A patch of leucines and aromatic rings, with acidic side chains around its edge, poses a two-part problem. A binder has to cover the greasy surface closely while leaving the nearby charges in contact with water or a polar partner. Our target, a YopX protein domain-containing protein from Paenibacillus, presents such a site to a 78-residue helical minibinder. Every structure and change in binding here comes from computation, not measurement.

Target sequence: MSVSHDSRKGDKIYVIEGFIAKPYFDEEDNFDIMASTRLDVGDSVEYIDWYDKYVGDNLYKNIQYKHHITGEILGAVETYFVTEEVWNGLLDYFKNSDA

Starting binder: SEAERERARRRFEARVRRQTERLVRLLREAGASERLVRFTIRLGRQVERLAREDLRRARAYLRLVIYFVERYVAEKRQ

In silico complex, binder last:
């Protein structure tokens, strides 16, 4: 179900919420938004690994991924993604529902 | 904070029910089969069950359900 539990390095994963792509190791304040690439719902990226990231006292799972166009190694919160299996399963069901 | 989490969960469950009703109406207006309508209702119930275990993940799943229903409706309107 979750990307961090079900994915292996090299797997395709799908974006389910739009966001500005950020470097894996960079702080938010250091990126150049004018040079940054936006990812949108339905874009796919290459899974590399997961990691924990603190925001204040809260621990969030994040995904390290490779950008599908630029090849950049980036990071974002796990809940922005789903596995290819989940994405394709829903896509197929909605495409075939009228049969 | 436990009370706050429980209130957030209850508000989210109410939102899921409202969104499921809206999505069902959109599907029926677009001519979707009753199979797809029942599937969408089932997905809403699964989101509610997930919210009891992981509210953050449940919110993500709700967005996913909304995306696919709205995509279906938009494609039928072309």

The binder's second and third helices lie against a target helix bearing Trp87, Leu90, Leu91, Tyr93 and Phe94. The target's Glu17, Glu78 and Asp98 form salt bridges around this patch. Each round swaps one or two residues in the working design, meaning the best binder so far.

## Round 1: positions 38 and 39

We begin in helix 2 with Arg38 to Ala and Phe39 to Tyr. Arg38 has no steady target contact, while Phe39 rests on the target's Leu90 and Tyr93.

Binding is predicted to be favoured, and this variant becomes the working design. Ala38 stays clear of the target. Tyr39 keeps both contacts and adds the target's Phe94, and the binder's Leu43 now meets the target's Leu90. Fuller coverage of the patch may explain the gain, though neither swap is tested alone.

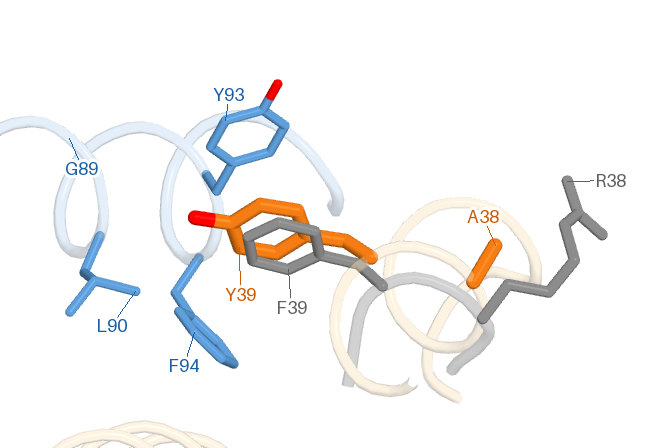
Phe39 to Tyr and Arg38 to Ala near the target's Leu90, Tyr93 and Phe94, with old side chains gray, new ones orange and target residues blue. These views use one predicted model apiece and draw its polar contacts as dashes; the text goes by what most predictions agree on, which may be fewer bonds.

## Round 2: position 68

Next is Phe68 to Ile, in helix 3. The ring sits among the target's Trp87, Leu90, Leu91 and Phe94.

The computed call is a large loss. No reliable bound arrangement emerges, so there are no new contacts to inspect. Isoleucine is hydrophobic too, but probably too short and branched to stand in for a broad, flat ring.

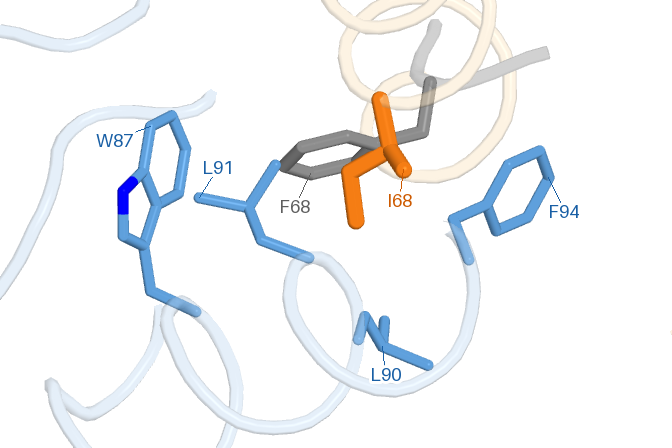
Phe68 to Ile with the target's Trp87, Leu90, Leu91 and Phe94.

## Round 3: positions 33 and 63

This round pairs Ser33 to Tyr with Arg63 to Gln. Ser33, in a loop, hydrogen-bonds to the backbone of the target's Ser97. Arg63, in helix 3, forms a salt bridge with the target's Glu17.

The variant is predicted to fall far short of the working design, and its placement is uncertain. A bulky ring may crowd the loop, or the missing charge may be the problem.

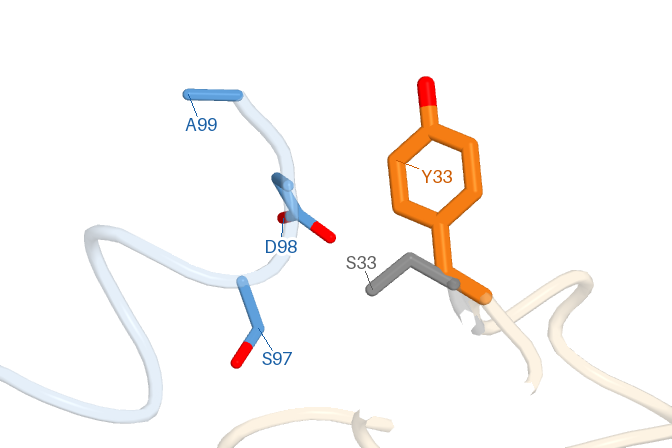
Ser33 to Tyr near the target's Ser97, Asp98 and Ala99.

## Round 4: positions 60 and 64

In helix 3 we try Ala60 to Val and Leu64 to Ile. Ala60 touches the target's Thr79, and Leu64 nestles among the target's Ile16, Val82, Trp87 and Leu90.

Of the two designs, the working one is by far the better predicted binder. The variant has no dependable docked structure. Both new side chains branch right beside the backbone, which suits helices less well and could spoil a close fit.

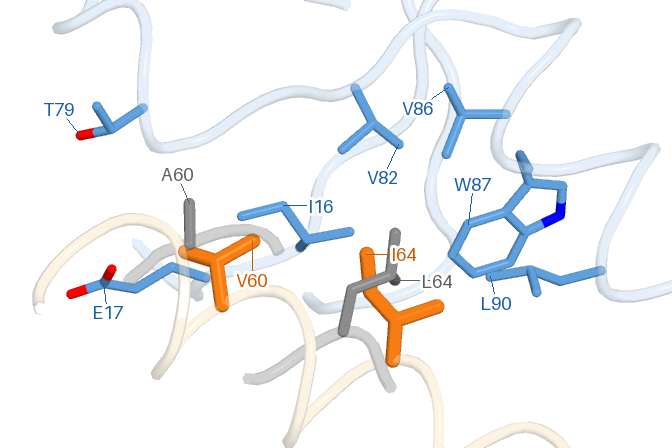
Ala60 to Val and Leu64 to Ile with the target's Ile16, Thr79, Val82, Trp87 and Leu90.

## Round 5: positions 39 and 76

The swaps are Tyr39 to Phe and Lys76 to Arg. Tyr39 lies on the target's Leu90, Tyr93 and Phe94, while Lys76, late in helix 3, pairs with the target's Asp98.

The variant is expected to lose affinity. Phe39 gives up the target's Phe94, the binder's Leu43 leaves the target's Leu90, and Arg76 only grazes Asp98. The packing changes mirror round 1, which suggests tyrosine helps, but the lost salt bridge could also contribute.

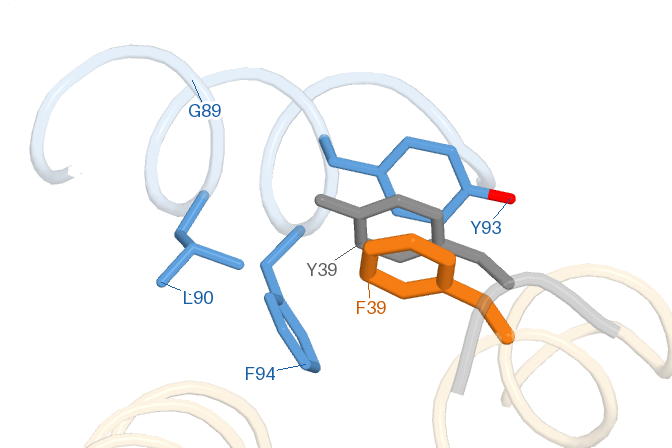
Tyr39 to Phe beside the target's Leu90, Tyr93 and Phe94.

## Round 6: positions 36 and 61

Now come Leu36 to Phe in helix 2 and Tyr61 to Phe in helix 3. Leu36 leans on the target's Phe94 and Ser97, and Tyr61 just brushes the target's Met1 and Val86.

Binding is strongly disfavoured in the prediction, with no trustworthy complex. A ring may not fit at 36, though the hydroxyl lost at 61 could matter too.

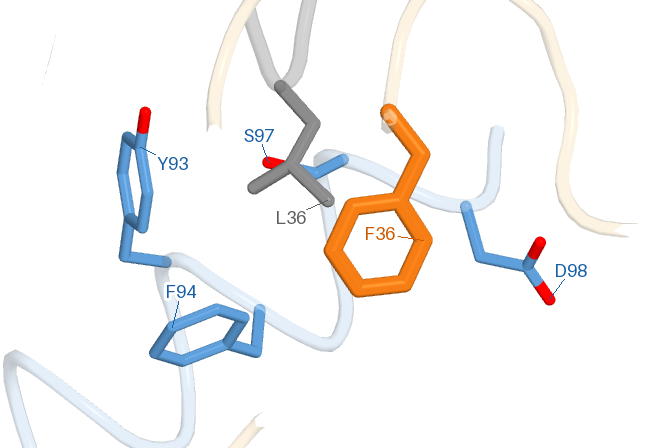
Leu36 to Phe near the target's Tyr93, Phe94, Ser97 and Asp98.

## Round 7: positions 67 and 76

Tyr67 to Ile joins Lys76 to Arg. Tyr67, in helix 3, contacts the target's Val41 and Trp87, and Lys76 bridges to the target's Asp98.

The predicted result is a loss. Ile67 keeps the target's Val41 but trades Trp87 for Ile16, and Arg76 has no steady partner. The binder's Arg63 gains packing on the target's Glu17, but its Leu43 leaves the target's Leu90 and its Tyr72 loses a hydrogen bond to the target's Asp98. Arginine again seems to keep lysine's charge without keeping its bridge.

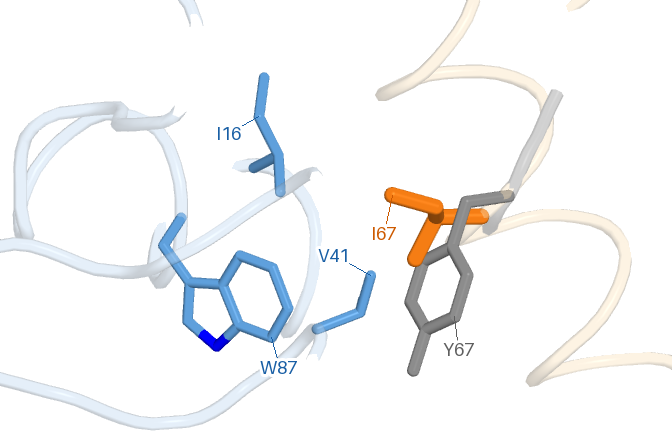
Tyr67 to Ile with the target's Ile16, Val41 and Trp87.

## Round 8: position 68

Phe68 to Met replaces the ring that contacts the target's Trp87, Leu90, Leu91 and Phe94.

Modelled binding trails the working design badly, and the binder cannot be placed with confidence. Methionine is longer and more flexible than isoleucine, so the two results together suggest that ring shape matters here.

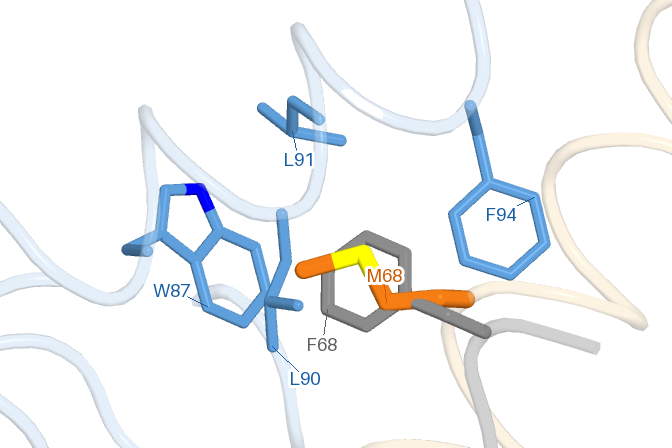
Phe68 to Met among the target's Trp87, Leu90, Leu91 and Phe94.

## Round 9: positions 42 and 68

Here Arg42 to Asn accompanies Phe68 to Met. Arg42, in helix 2, skims the target's Tyr93, while Phe68 sits in the hydrophobic patch.

The prediction prefers the working design by a wide margin and gives the variant no clear position. Met68 alone does the same, so we learn only that Asn42 does not rescue it.

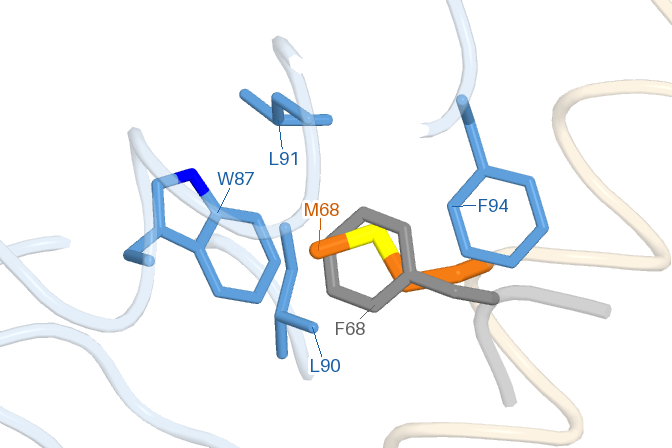
Phe68 to Met with the target's Trp87, Leu90, Leu91 and Phe94.

## Round 10: positions 67 and 69

We try Tyr67 to Phe and Val69 to Pro, both in helix 3. Tyr67 touches the target's Val41 and Trp87, and Val69 touches the target's Phe94.

Predicted affinity drops sharply, leaving no credible complex. Proline is the likelier cause because it breaks a helix's backbone hydrogen bonding, but Phe67 is not tested separately.

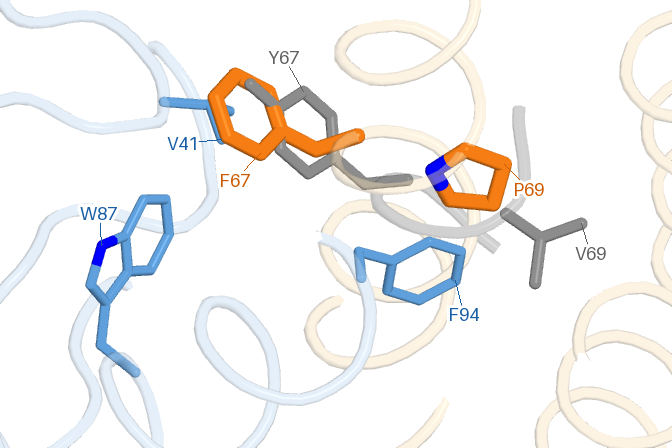
Tyr67 to Phe and Val69 to Pro near the target's Val41, Trp87 and Phe94.

## Round 11: position 43

Leu43 to Ala shortens a helix 2 side chain that meets the target's Leu90.

The model strongly disfavours this interaction and settles on no reliable arrangement. That is a big effect for a modest contact. Alanine may leave a gap at the interface or loosen the binder's own helix packing.

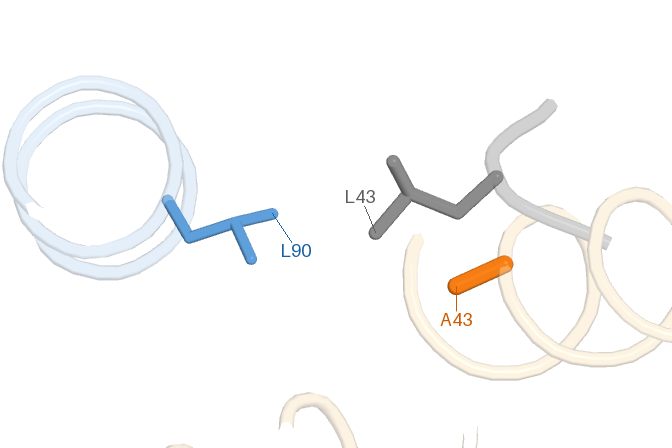
Leu43 to Ala beside the target's Leu90.

## Round 12: positions 41 and 59

The swaps are Ile41 to Arg in helix 2 and Arg59 to Gln in helix 3. Neither old residue steadily touches the target.

The computed call is a gain, and both swaps enter the working design. Neither new residue makes a steady contact, though the binder's Arg56 adds a hydrogen bond to the target's Tyr60. The effect seems indirect, and the contacts do not show which swap is responsible.

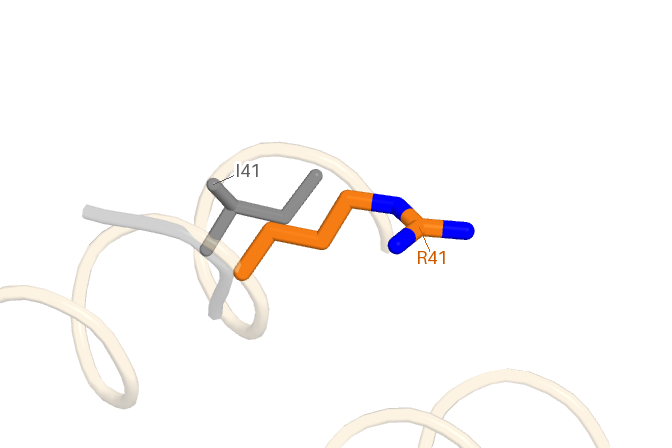
Ile41 to Arg, with no target residue close enough to draw.

## Round 13: positions 36 and 43

Leu36 to Tyr comes with Leu43 to Met. Leu36 contacts the target's Phe94 and Ser97, and Leu43 contacts the target's Leu90.

The variant is predicted to perform far below the working design, without a well-defined complex. As in round 6, a ring at 36 may be too bulky, but methionine could also fit poorly at 43.

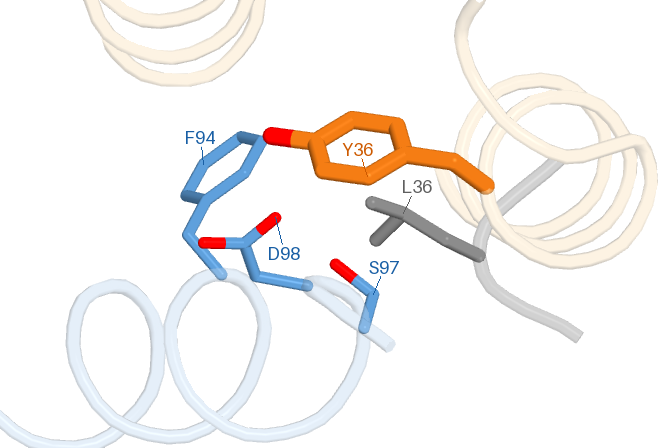
Leu36 to Tyr near the target's Phe94, Ser97 and Asp98.

## Round 14: position 48

Glu48 to Arg reverses a helix 2 charge that has no steady target contact.

Neither design is clearly the better predicted binder, so the working design stays. Arg48 also finds no partner, and this position is probably too far from the target for its charge to count.

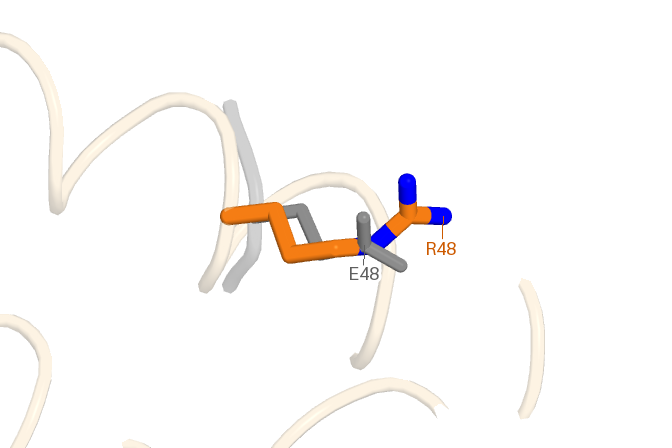
Glu48 to Arg, with no target residue near enough to show.

## Round 15: positions 36 and 68

Next are Leu36 to Thr and Phe68 to Glu. Both old residues touch the target's Phe94, with Leu36 also reaching its Ser97 and Phe68 its Trp87, Leu90 and Leu91.

The variant is expected to lose much of its affinity, and no convincing complex forms. Burying a carboxylate among nonpolar groups is costly and could explain this alone, so the effect of Thr36 remains unknown.

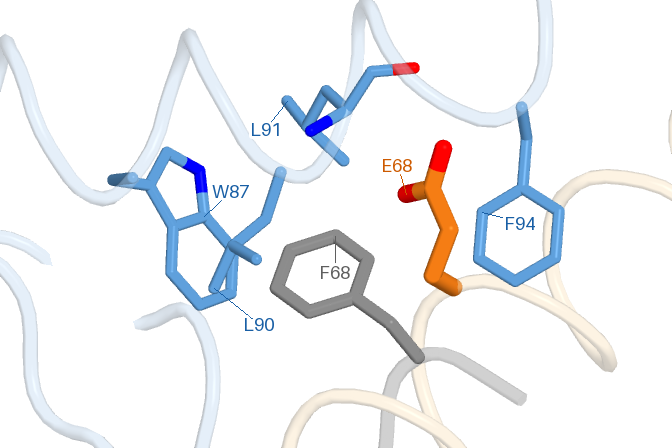
Phe68 to Glu among the target's Trp87, Leu90, Leu91 and Phe94.

## Round 16: position 57

Arg57 to Gln alters a helix 3 residue that touches the target's Ser2 and forms a salt bridge with its Glu78.

The prediction favours this variant, which becomes the working design. Gln57 keeps the target's Ser2 and hydrogen-bonds to Glu78. The binder's Tyr72 gains packing on the target's Asp98, while its Arg56 loses the hydrogen bond to the target's Tyr60. A shorter, neutral side chain may satisfy Glu78 with less cost in shedding water and giving up flexibility.

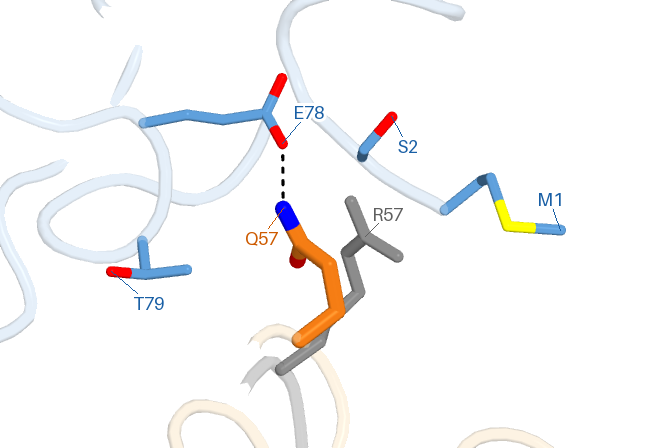
Arg57 to Gln with the target's Met1, Ser2, Glu78 and Thr79.

## Round 17: positions 46 and 66

We try Gln46 to Glu in helix 2 and Ile66 to Ala in helix 3. Neither has a steady target contact.

The predicted call is essentially no change, so neither is kept. The new residues also stay off the target. The binder's Ser33 loses a hydrogen bond to the target's Asp98 and its Leu43 leaves the target's Phe94, apparently at little cost.

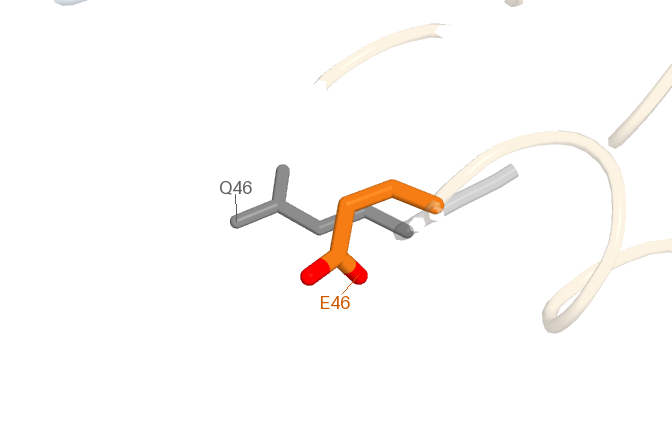
Gln46 to Glu, with no target residue within drawing range.

## Round 18: positions 48 and 66

This round combines Glu48 to Arg with Ile66 to Ala, again at positions without steady target contacts.

Modelled binding roughly matches the working design, which stays. Neither new residue engages the target, and the same two contacts lapse as in round 17, suggesting that they are marginal.

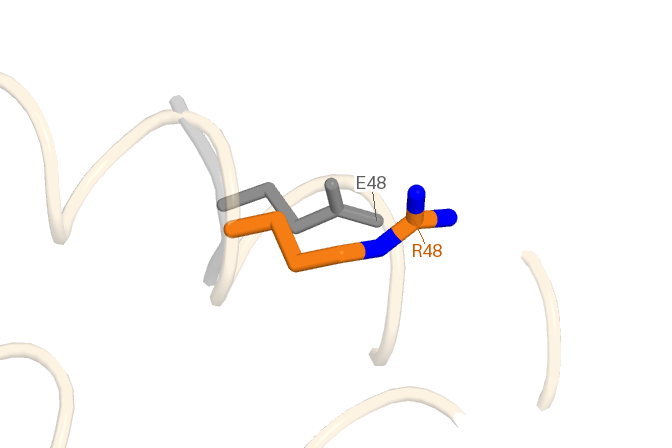
Glu48 to Arg, with no target residue close enough to appear.

## Round 19: positions 19 and 49

The swaps are Gln19 to Glu in helix 1 and Arg49 to Ala in helix 2. Neither old residue holds a target contact.

The two designs come out about even in predicted binding, and the swaps are dropped. Both positions stay clear of the target. The binder's Arg35 picks up the target's Tyr93, while its Ser33 hydrogen bonds and Tyr72 packing with the target's Asp98 disappear. These shifts may offset one another.

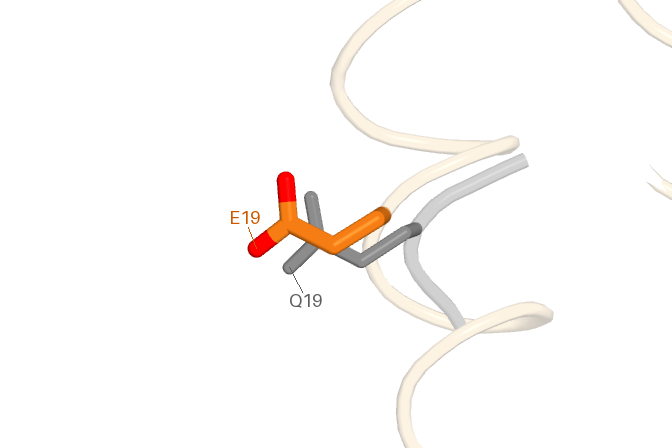
Gln19 to Glu, with no target residue nearby to draw.

## What this target wants

The best design comes from round 16 and carries Arg38 to Ala, Phe39 to Tyr, Ile41 to Arg, Arg57 to Gln and Arg59 to Gln. It is predicted to bind far better than the starting binder, with a confidently modelled interface.

Final binder: SEAERERARRRFEARVRRQTERLVRLLREAGASERLVAYTRRLGRQVERLAREDLRQAQAYLRLVIYFVERYVAEKRQ

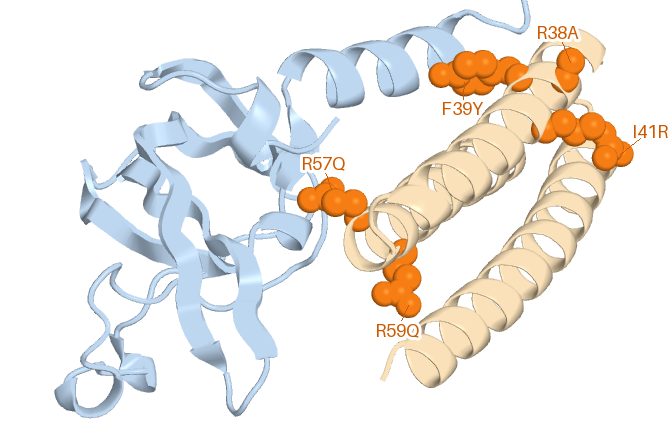
The final complex, with the target pale blue, the binder pale orange and side chains that differ from the start as orange spheres.

The predictions favour close-fitting cover for the target's hydrophobic patch. The clearest needs on the binder are a ring at 68, where isoleucine and methionine both fare badly, and more than alanine at 43, where leucine serves. Paired swaps give less certain support for Tyr39, Tyr67, leucines at 36 and 64, and a small residue at 60.

At the rim, the predictions favour the binder's neutral Gln57 over arginine opposite the target's Glu78. The best design also keeps Arg63 against the target's Glu17, and Ser33, Tyr72 and Lys76 around the target's Asp98. Its Arg71 sits near the target's Lys95, a possible repulsion that goes untested.

On this evidence, avoid charge in the hydrophobic core, proline within helix 3 and rings at 36, though each was tried only alongside another swap. Above all, be wary of seemingly conservative replacements in the core, where the predictions appear to depend on shape as well as hydrophobicity.